Target, a bacterial DUF2200 family protein: MDNTRVYRMTFASVYPHYMAKAEKKGRTKTEVDEIIFWLTGYDAEALQEHINKKTDFEQFFTQAPQINPNVEDIEDPLMQRVRYLDKLIDELAKGKSTKKILRR

Starting binder, a nanobody: QVQLVETGGGLVQAGGSLRLSCAASGRTFENYAIAWFRQAPGTEREFVALIIFQIIPEYADSVKGRFVISRDNDKNMAYLQMNSLKSEDTAIYYCGAIRLNNVGDTVTPGQVAYWGQGTQVTVSS

Predicted complex (target, then binder):
Amino acid sequence: MDNTRVYRMTFASVYPHYMAKAEKKGRTKTEVDEIIFWLTGYDAEALQEHINKKTDFEQFFTQAPQINPNVEDIEDPLMQRVRYLDKLIDELAKGKSTKKILRR
Amino acid sequence: QVQLVETGGGLVQAGGSLRLSCAASGRTFENYAIAWFRQAPGTEREFVALIIFQIIPEYADSVKGRFVISRDNDKNMAYLQMNSLKSEDTAIYYCGAIRLNNVGDTVTPGQVAYWGQGTQVTVSS
């Protein structure tokens, strides 16, 4: 139960897949990173450090300077945060503008 | 509770392609990983492909490079594109929903919370 693969997934293992999905649809690394920066408050240096250290998603979100306030009252916040990131990248890949994706 | 319905099965010649669809009913589709299994007569269900969220596919060795799993959470759909089909791919194909907190390192039928009824794929030589 707590040993499940999803709880042990690393940001490094997922990030290249998000990049490939976005680039296949003509979006850029800059746009992908902007979504992640907005969601977490990380900058480029922090993001690269998490990639290099193979930080798991639990620590990735726990150590984030902020979590964007669109997170609602959820029983399993880790799963919600990973699902939300996945949803935002899917919106980017489907052509939504970053201005709309970054729910200001 | 999730209900799953597979479509797209049929008869196809060896070397051909087929696309299976798995339609989910329910507002919680994104809470599940989606896996395809298959079962030939006289055998147990065997793992074919898994997708966690919309981004991380995994495949059985026997189908790597020929099959592509995908999903679209906005549509409550998962898909299995099957290319370069072989007679040994003949089976009933099932989609299964696995709770995200129950996906193991090795994907097994015992992890599946909800099964579809299956769709027959027959590859003629």

Numbering runs sequentially along each chain, not by an antibody scheme. The site is mostly helical. The binder's CDR1 meets target R83, CDR2 lies across a patch including V6, M9, Y18, K21 and D86, and CDR3 runs beside R5 and R8. Every structure and binding effect here comes from computational prediction, not experiment. Substitutions are always in the binder, and each candidate is built on and compared with the incumbent, the best design so far.

## I55T

In CDR2, I55 rests against target H17, Y18 and K21. Does I55T raise, lower or preserve predicted binding?

It raises it, and becomes the incumbent. Threonine still touches K21 and adds a hydrogen bond to target D86, so a hydroxyl probably suits this partly polar spot better than pure hydrocarbon.

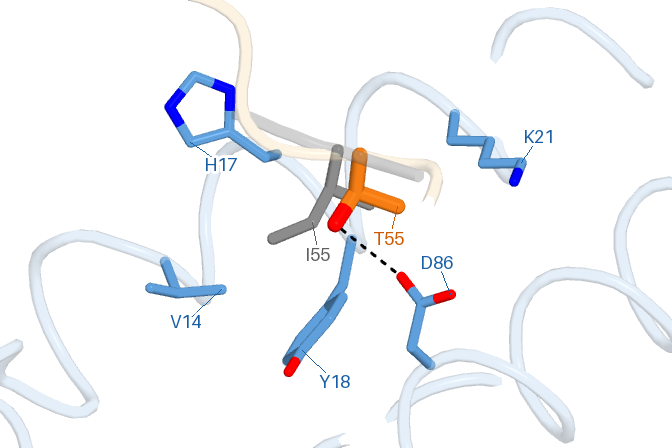
I55T beside target H17, Y18, K21 and D86, with the old side chain gray, the new one orange and target residues blue. In every panel, a dashed line is a polar contact in that particular model; the text goes by what most predictions agree on, which may be fewer bonds.

## F53L

F53, also in CDR2, nestles among target V6, M79, V82, R83 and D86. Would the F53L variant bind better or worse than the incumbent?

Worse, by prediction, so F53 stays. Leucine loses V6 and M79, apparently too small to span this largely hydrophobic pocket.

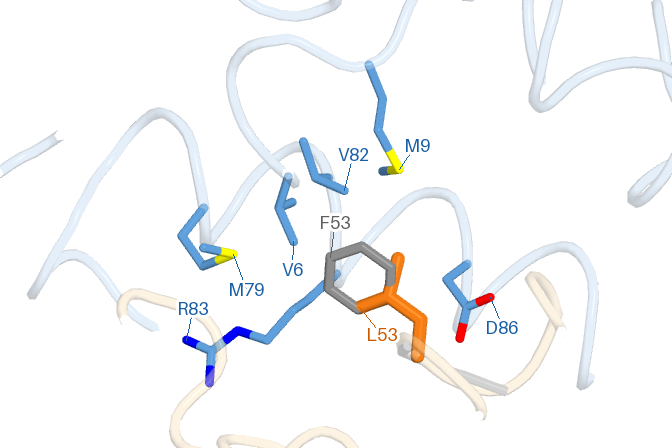
F53L among target V6, M79, V82, R83 and D86.

## G104A

G104 in CDR3 hydrogen-bonds to target R5 through its backbone. Which way does computed binding move with G104A?

It stays about level, and glycine is kept. Alanine makes the same bond, which needs no particular side chain.

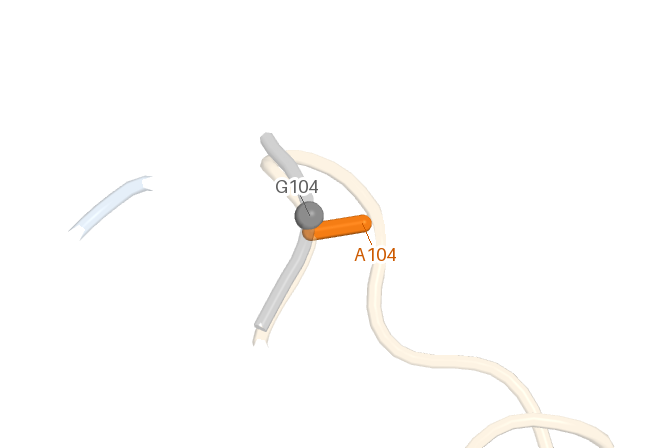
G104A, with no target residue near enough to draw.

## Q54G+T55V+G104L

In CDR2, Q54 hydrogen-bonds to target K21 and D86 and touches D90, while T55 bonds to D86. G104 holds R5. What is the effect of Q54G+T55V+G104L?

Unfavourable: predicted binding suffers, and the incumbent stands. G54 keeps only a backbone bond to D86, V55 trades its D86 bond for nonpolar contact, and L104 retains R5 while touching target N3. The lost polar contacts are a plausible cause, though no substitution is isolated.

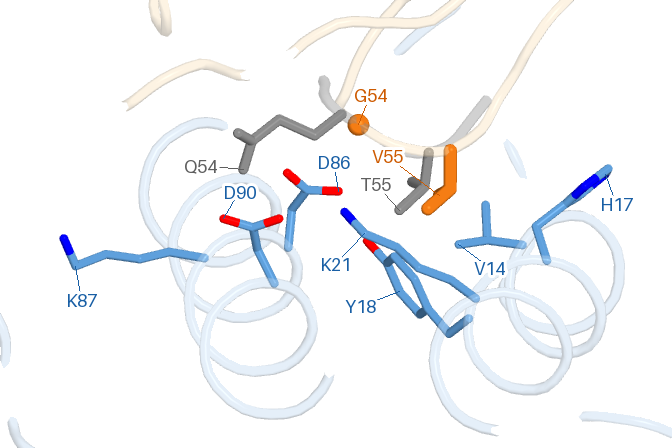
Q54G and T55V near target Y18, K21, D86 and D90.

## N31D

N31 in CDR1 hydrogen-bonds to target R83. Does N31D strengthen modelled binding, weaken it or leave it alone?

It strengthens it, and D31 is carried forward. The hydrogen bond becomes a salt bridge, likely because aspartate keeps asparagine's shape while complementing arginine's charge.

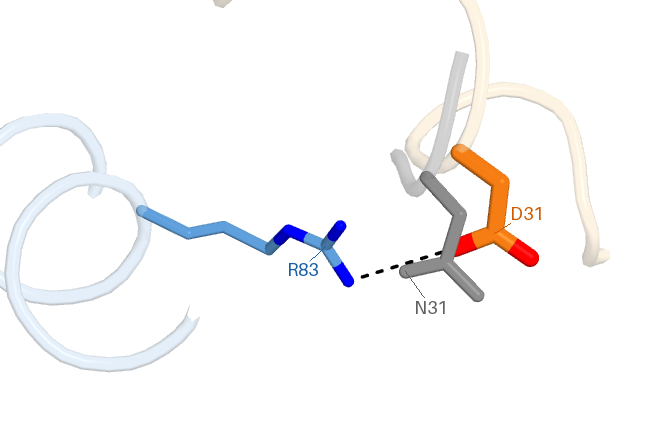
N31D facing target R83.

## T55D

T55 now touches target Y18 and K21 as well as bonding to D86. Is T55D a better or worse choice than the incumbent?

Worse; predicted binding drops, and threonine remains. Aspartate forms a salt bridge with K21 but loses the side-chain bond to D86 and puts a negative charge next to it. That cost seems to outweigh the bridge.

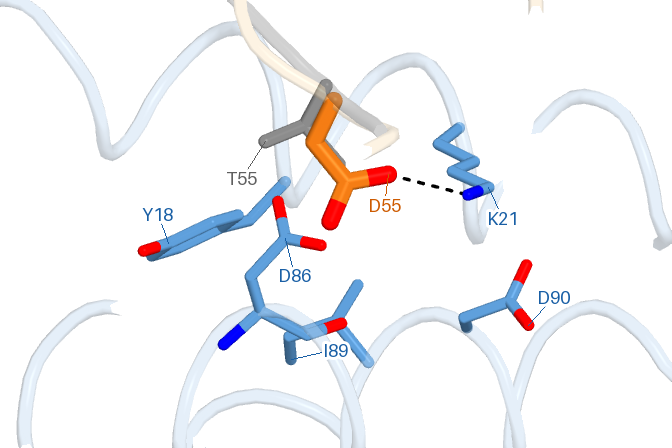
T55D near target Y18, K21 and D86.

## E58T+L100F+G104L

E58 in CDR2 forms a salt bridge with target R5, L100 in CDR3 leans on M79, and G104's backbone bonds to R5. Where does binding go with E58T+L100F+G104L?

Essentially nowhere in the prediction, so none is adopted. T58 hydrogen-bonds to R5, F100 touches M79 and R83, and L104 keeps its bond and reaches N3. These positions may be tolerant, or gains and losses may cancel.

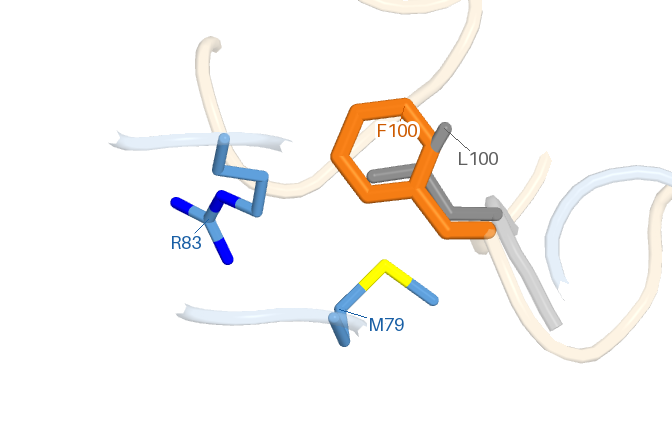
L100F against target M79 and R83.

## D31F+F53L+E58H

D31 pairs with target R83, F53 fills its pocket, and E58 pairs with R5. How would you characterise D31F+F53L+E58H?

Strongly unfavourable: computed binding falls far below the incumbent's, and the candidate is dropped. F31 and H58 merely lie against their arginines, and L53 again misses V6 and M79. F53L was costly alone, and losing the salt bridges probably compounds that.

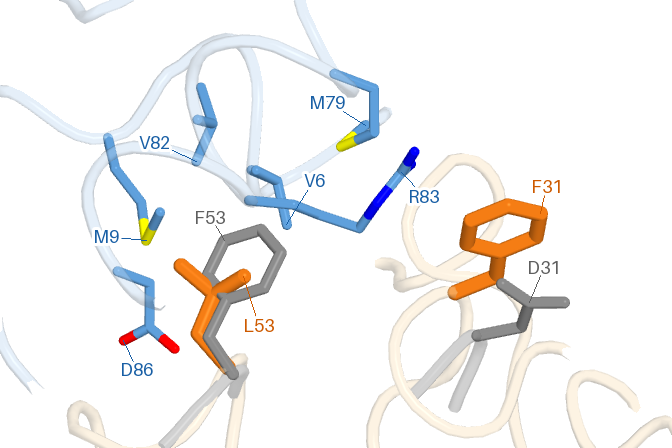
D31F and F53L near target V6, M79, V82, R83 and D86.

## D31S+L50V+T55I

D31 and T55 engage target R83 and D86 respectively, while L50 in CDR2 only grazes R5. Does D31S+L50V+T55I raise, lower or preserve predicted binding?

It lowers it sharply, leaving the incumbent in place. S31 hardly reaches R83, V50 makes no lasting contact, and I55 returns to H17, Y18 and K21 without bonding to D86. Removing both earlier gains is the likely explanation, with L50V's share unknown.

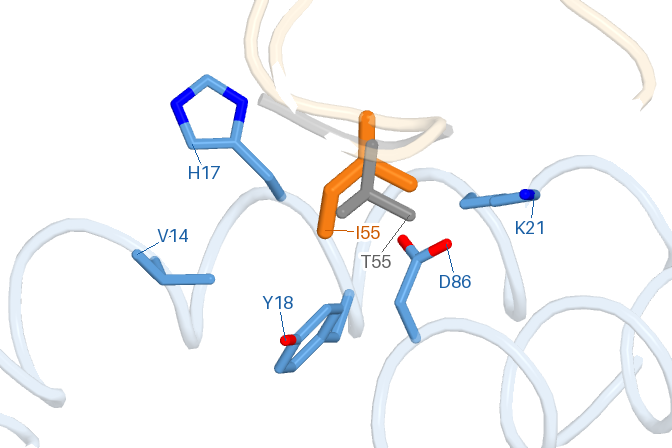
T55I near target H17, Y18, K21 and D86.

## G104T

G104 still meets target R5 through its backbone. Should G104T bind better or worse than the incumbent?

Neither; the prediction is about the same, and glycine stays. The bond survives even with a branched side chain, again suggesting that the backbone does the work.

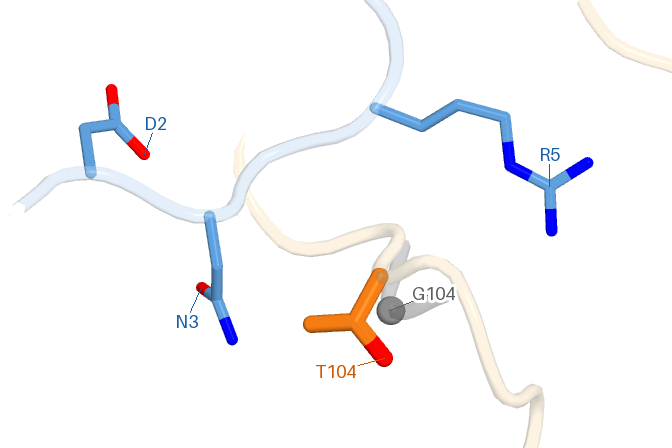
G104T near target D2, N3 and R5.

## T28S+Q54S+N102E

T28 in CDR1 and N102 in CDR3 have no stable target contact, while Q54 bonds to K21 and D86 and touches D90. In which direction does T28S+Q54S+N102E move modelled binding?

Upward, and all three enter the incumbent. S28 remains out of contact and E102 just brushes target T4. S54 leaves D90, keeps the backbone bonds, and now reaches K21 as well as D86 with its side chain. That makes serine a plausible contributor, but the credit belongs to the set.

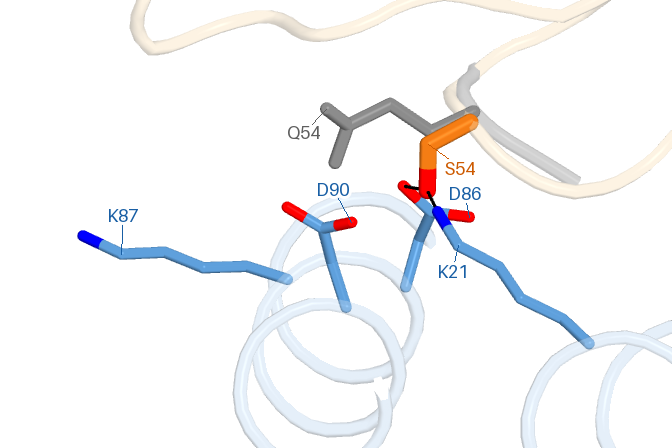
Q54S near target K21, D86 and D90.

## E58D

E58 has its salt bridge to target R5. What effect does E58D have?

A neutral one: predicted binding barely changes, so glutamate is kept. Aspartate forms the same bridge, perhaps because the long, flexible arginine accommodates a shorter partner.

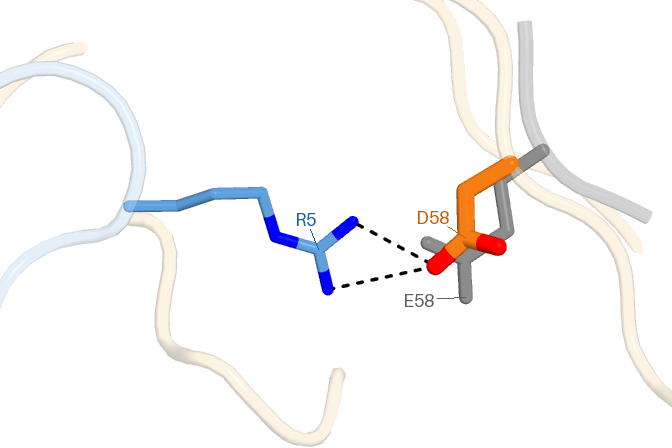
E58D facing target R5.

## L100F

L100 currently lies against target M79 and R83. Does L100F on its own increase, reduce or maintain computed binding?

It roughly maintains it, and leucine remains. Phenylalanine touches the same residues, so the extra bulk appears to buy little.

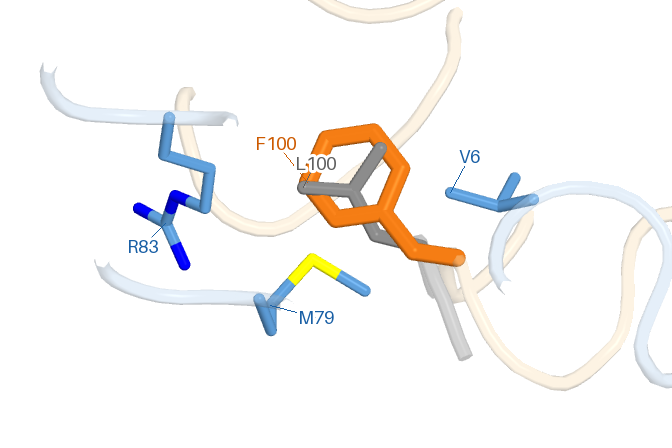
L100F near target V6, M79 and R83.

## S54H

S54 bonds to target K21 and D86 through both backbone and side chain. Would S54H bind better or worse than the incumbent?

Worse; predicted binding declines, and serine stays. Histidine touches D86 and D90 and loses the side-chain bond to K21, much like the original glutamine. A small hydroxyl seems to fit between the lysine and aspartate better.

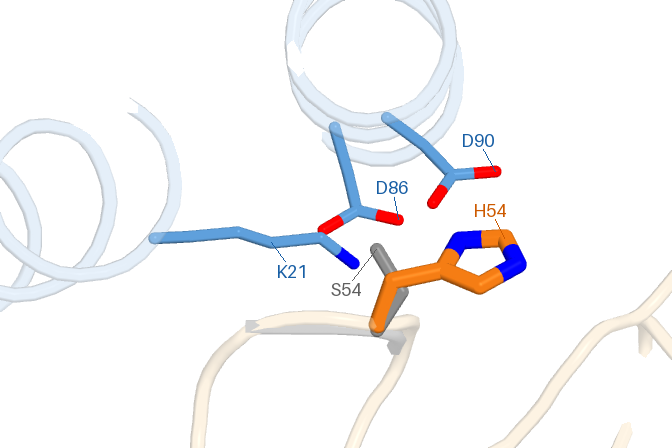
S54H near target K21, D86 and D90.

## N101S

N101 in CDR3 makes a backbone hydrogen bond to target T4 and touches Y7. Which way does modelled binding move with N101S?

It stays flat, and asparagine is retained. Serine keeps both interactions, so the amide is probably dispensable.

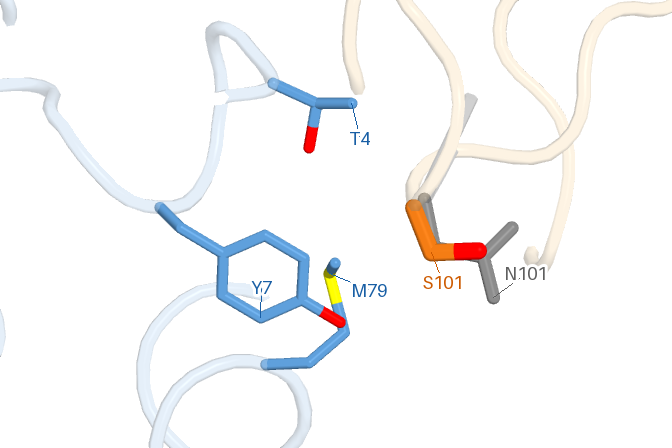
N101S near target T4, Y7 and M79.

## T55L+L100W+N101H

T55 touches target Y18 and bonds to D86, L100 rests on M79 and R83, and N101 meets T4 and Y7. What do you make of T55L+L100W+N101H?

It is very unfavourable: predicted binding drops steeply, and the incumbent holds. L55 presses on Y18, K21 and D86 without a hydrogen bond, W100 keeps leucine's partners, and H101 loses Y7. The missing hydroxyl fits earlier results at 55, but the other substitutions may also contribute.

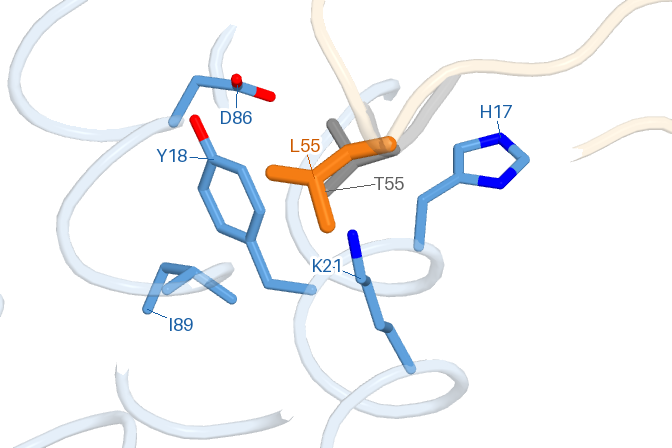
T55L near target Y18, K21 and D86.

## F53I

F53 still spans target V6, M79, V82, R83 and D86. Does F53I raise, lower or preserve computed binding?

It lowers it greatly, so phenylalanine stays. Isoleucine retains only D86, and binder N101 loses target Y7. Branching close to the backbone, it probably fills the pocket even less well than leucine.

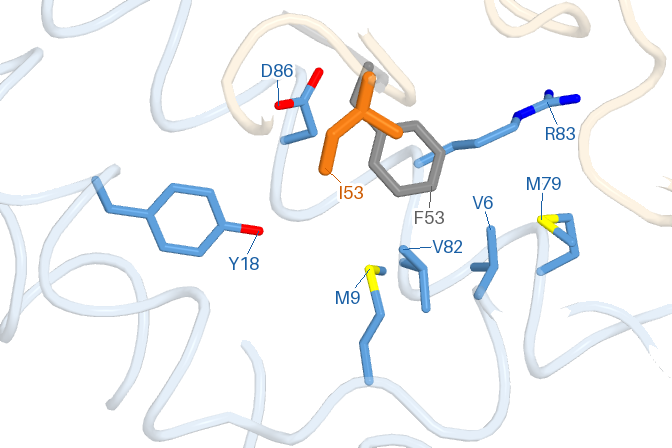
F53I among target V6, M79, V82, R83 and D86.

## The resulting design

The best design carries T28S+N31D+Q54S+I55T+N102E. It is predicted to bind far better than the starting nanobody, with a confidently modelled interface.

Final sequence: QVQLVETGGGLVQAGGSLRLSCAASGRSFEDYAIAWFRQAPGTEREFVALIIFSTIPEYADSVKGRFVISRDNDKNMAYLQMNSLKSEDTAIYYCGAIRLNEVGDTVTPGQVAYWGQGTQVTVSS

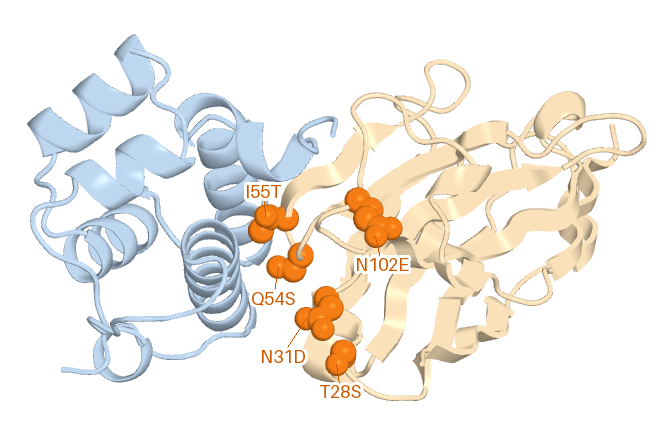
The final complex, with the target pale blue, the binder pale orange and side chains that differ from the start as orange spheres.

## What this target wants

The predictions favor an aromatic ring at binder position 53, reaching target V6, M79 and V82. Beside it they favor small hydroxyl residues: S54 bonding to target K21 and D86, and T55 to D86. They also favor an acid at 31, opposite target R83.

Binder position 58 pairs with target R5 about equally well as glutamate or aspartate, and 100 accepts leucine or phenylalanine. Positions 101 and 104 bond through the backbone and tolerate modest substitutions. Other binder contacts persist but go untested: I56 on target M9 and V14, V103 with R5, D105 with R5 and R8, and framework D72 and D74 with K94.

The predictions argue against replacing F53 with leucine or isoleucine, putting histidine at 54, or placing an acid or a purely hydrophobic side chain at 55.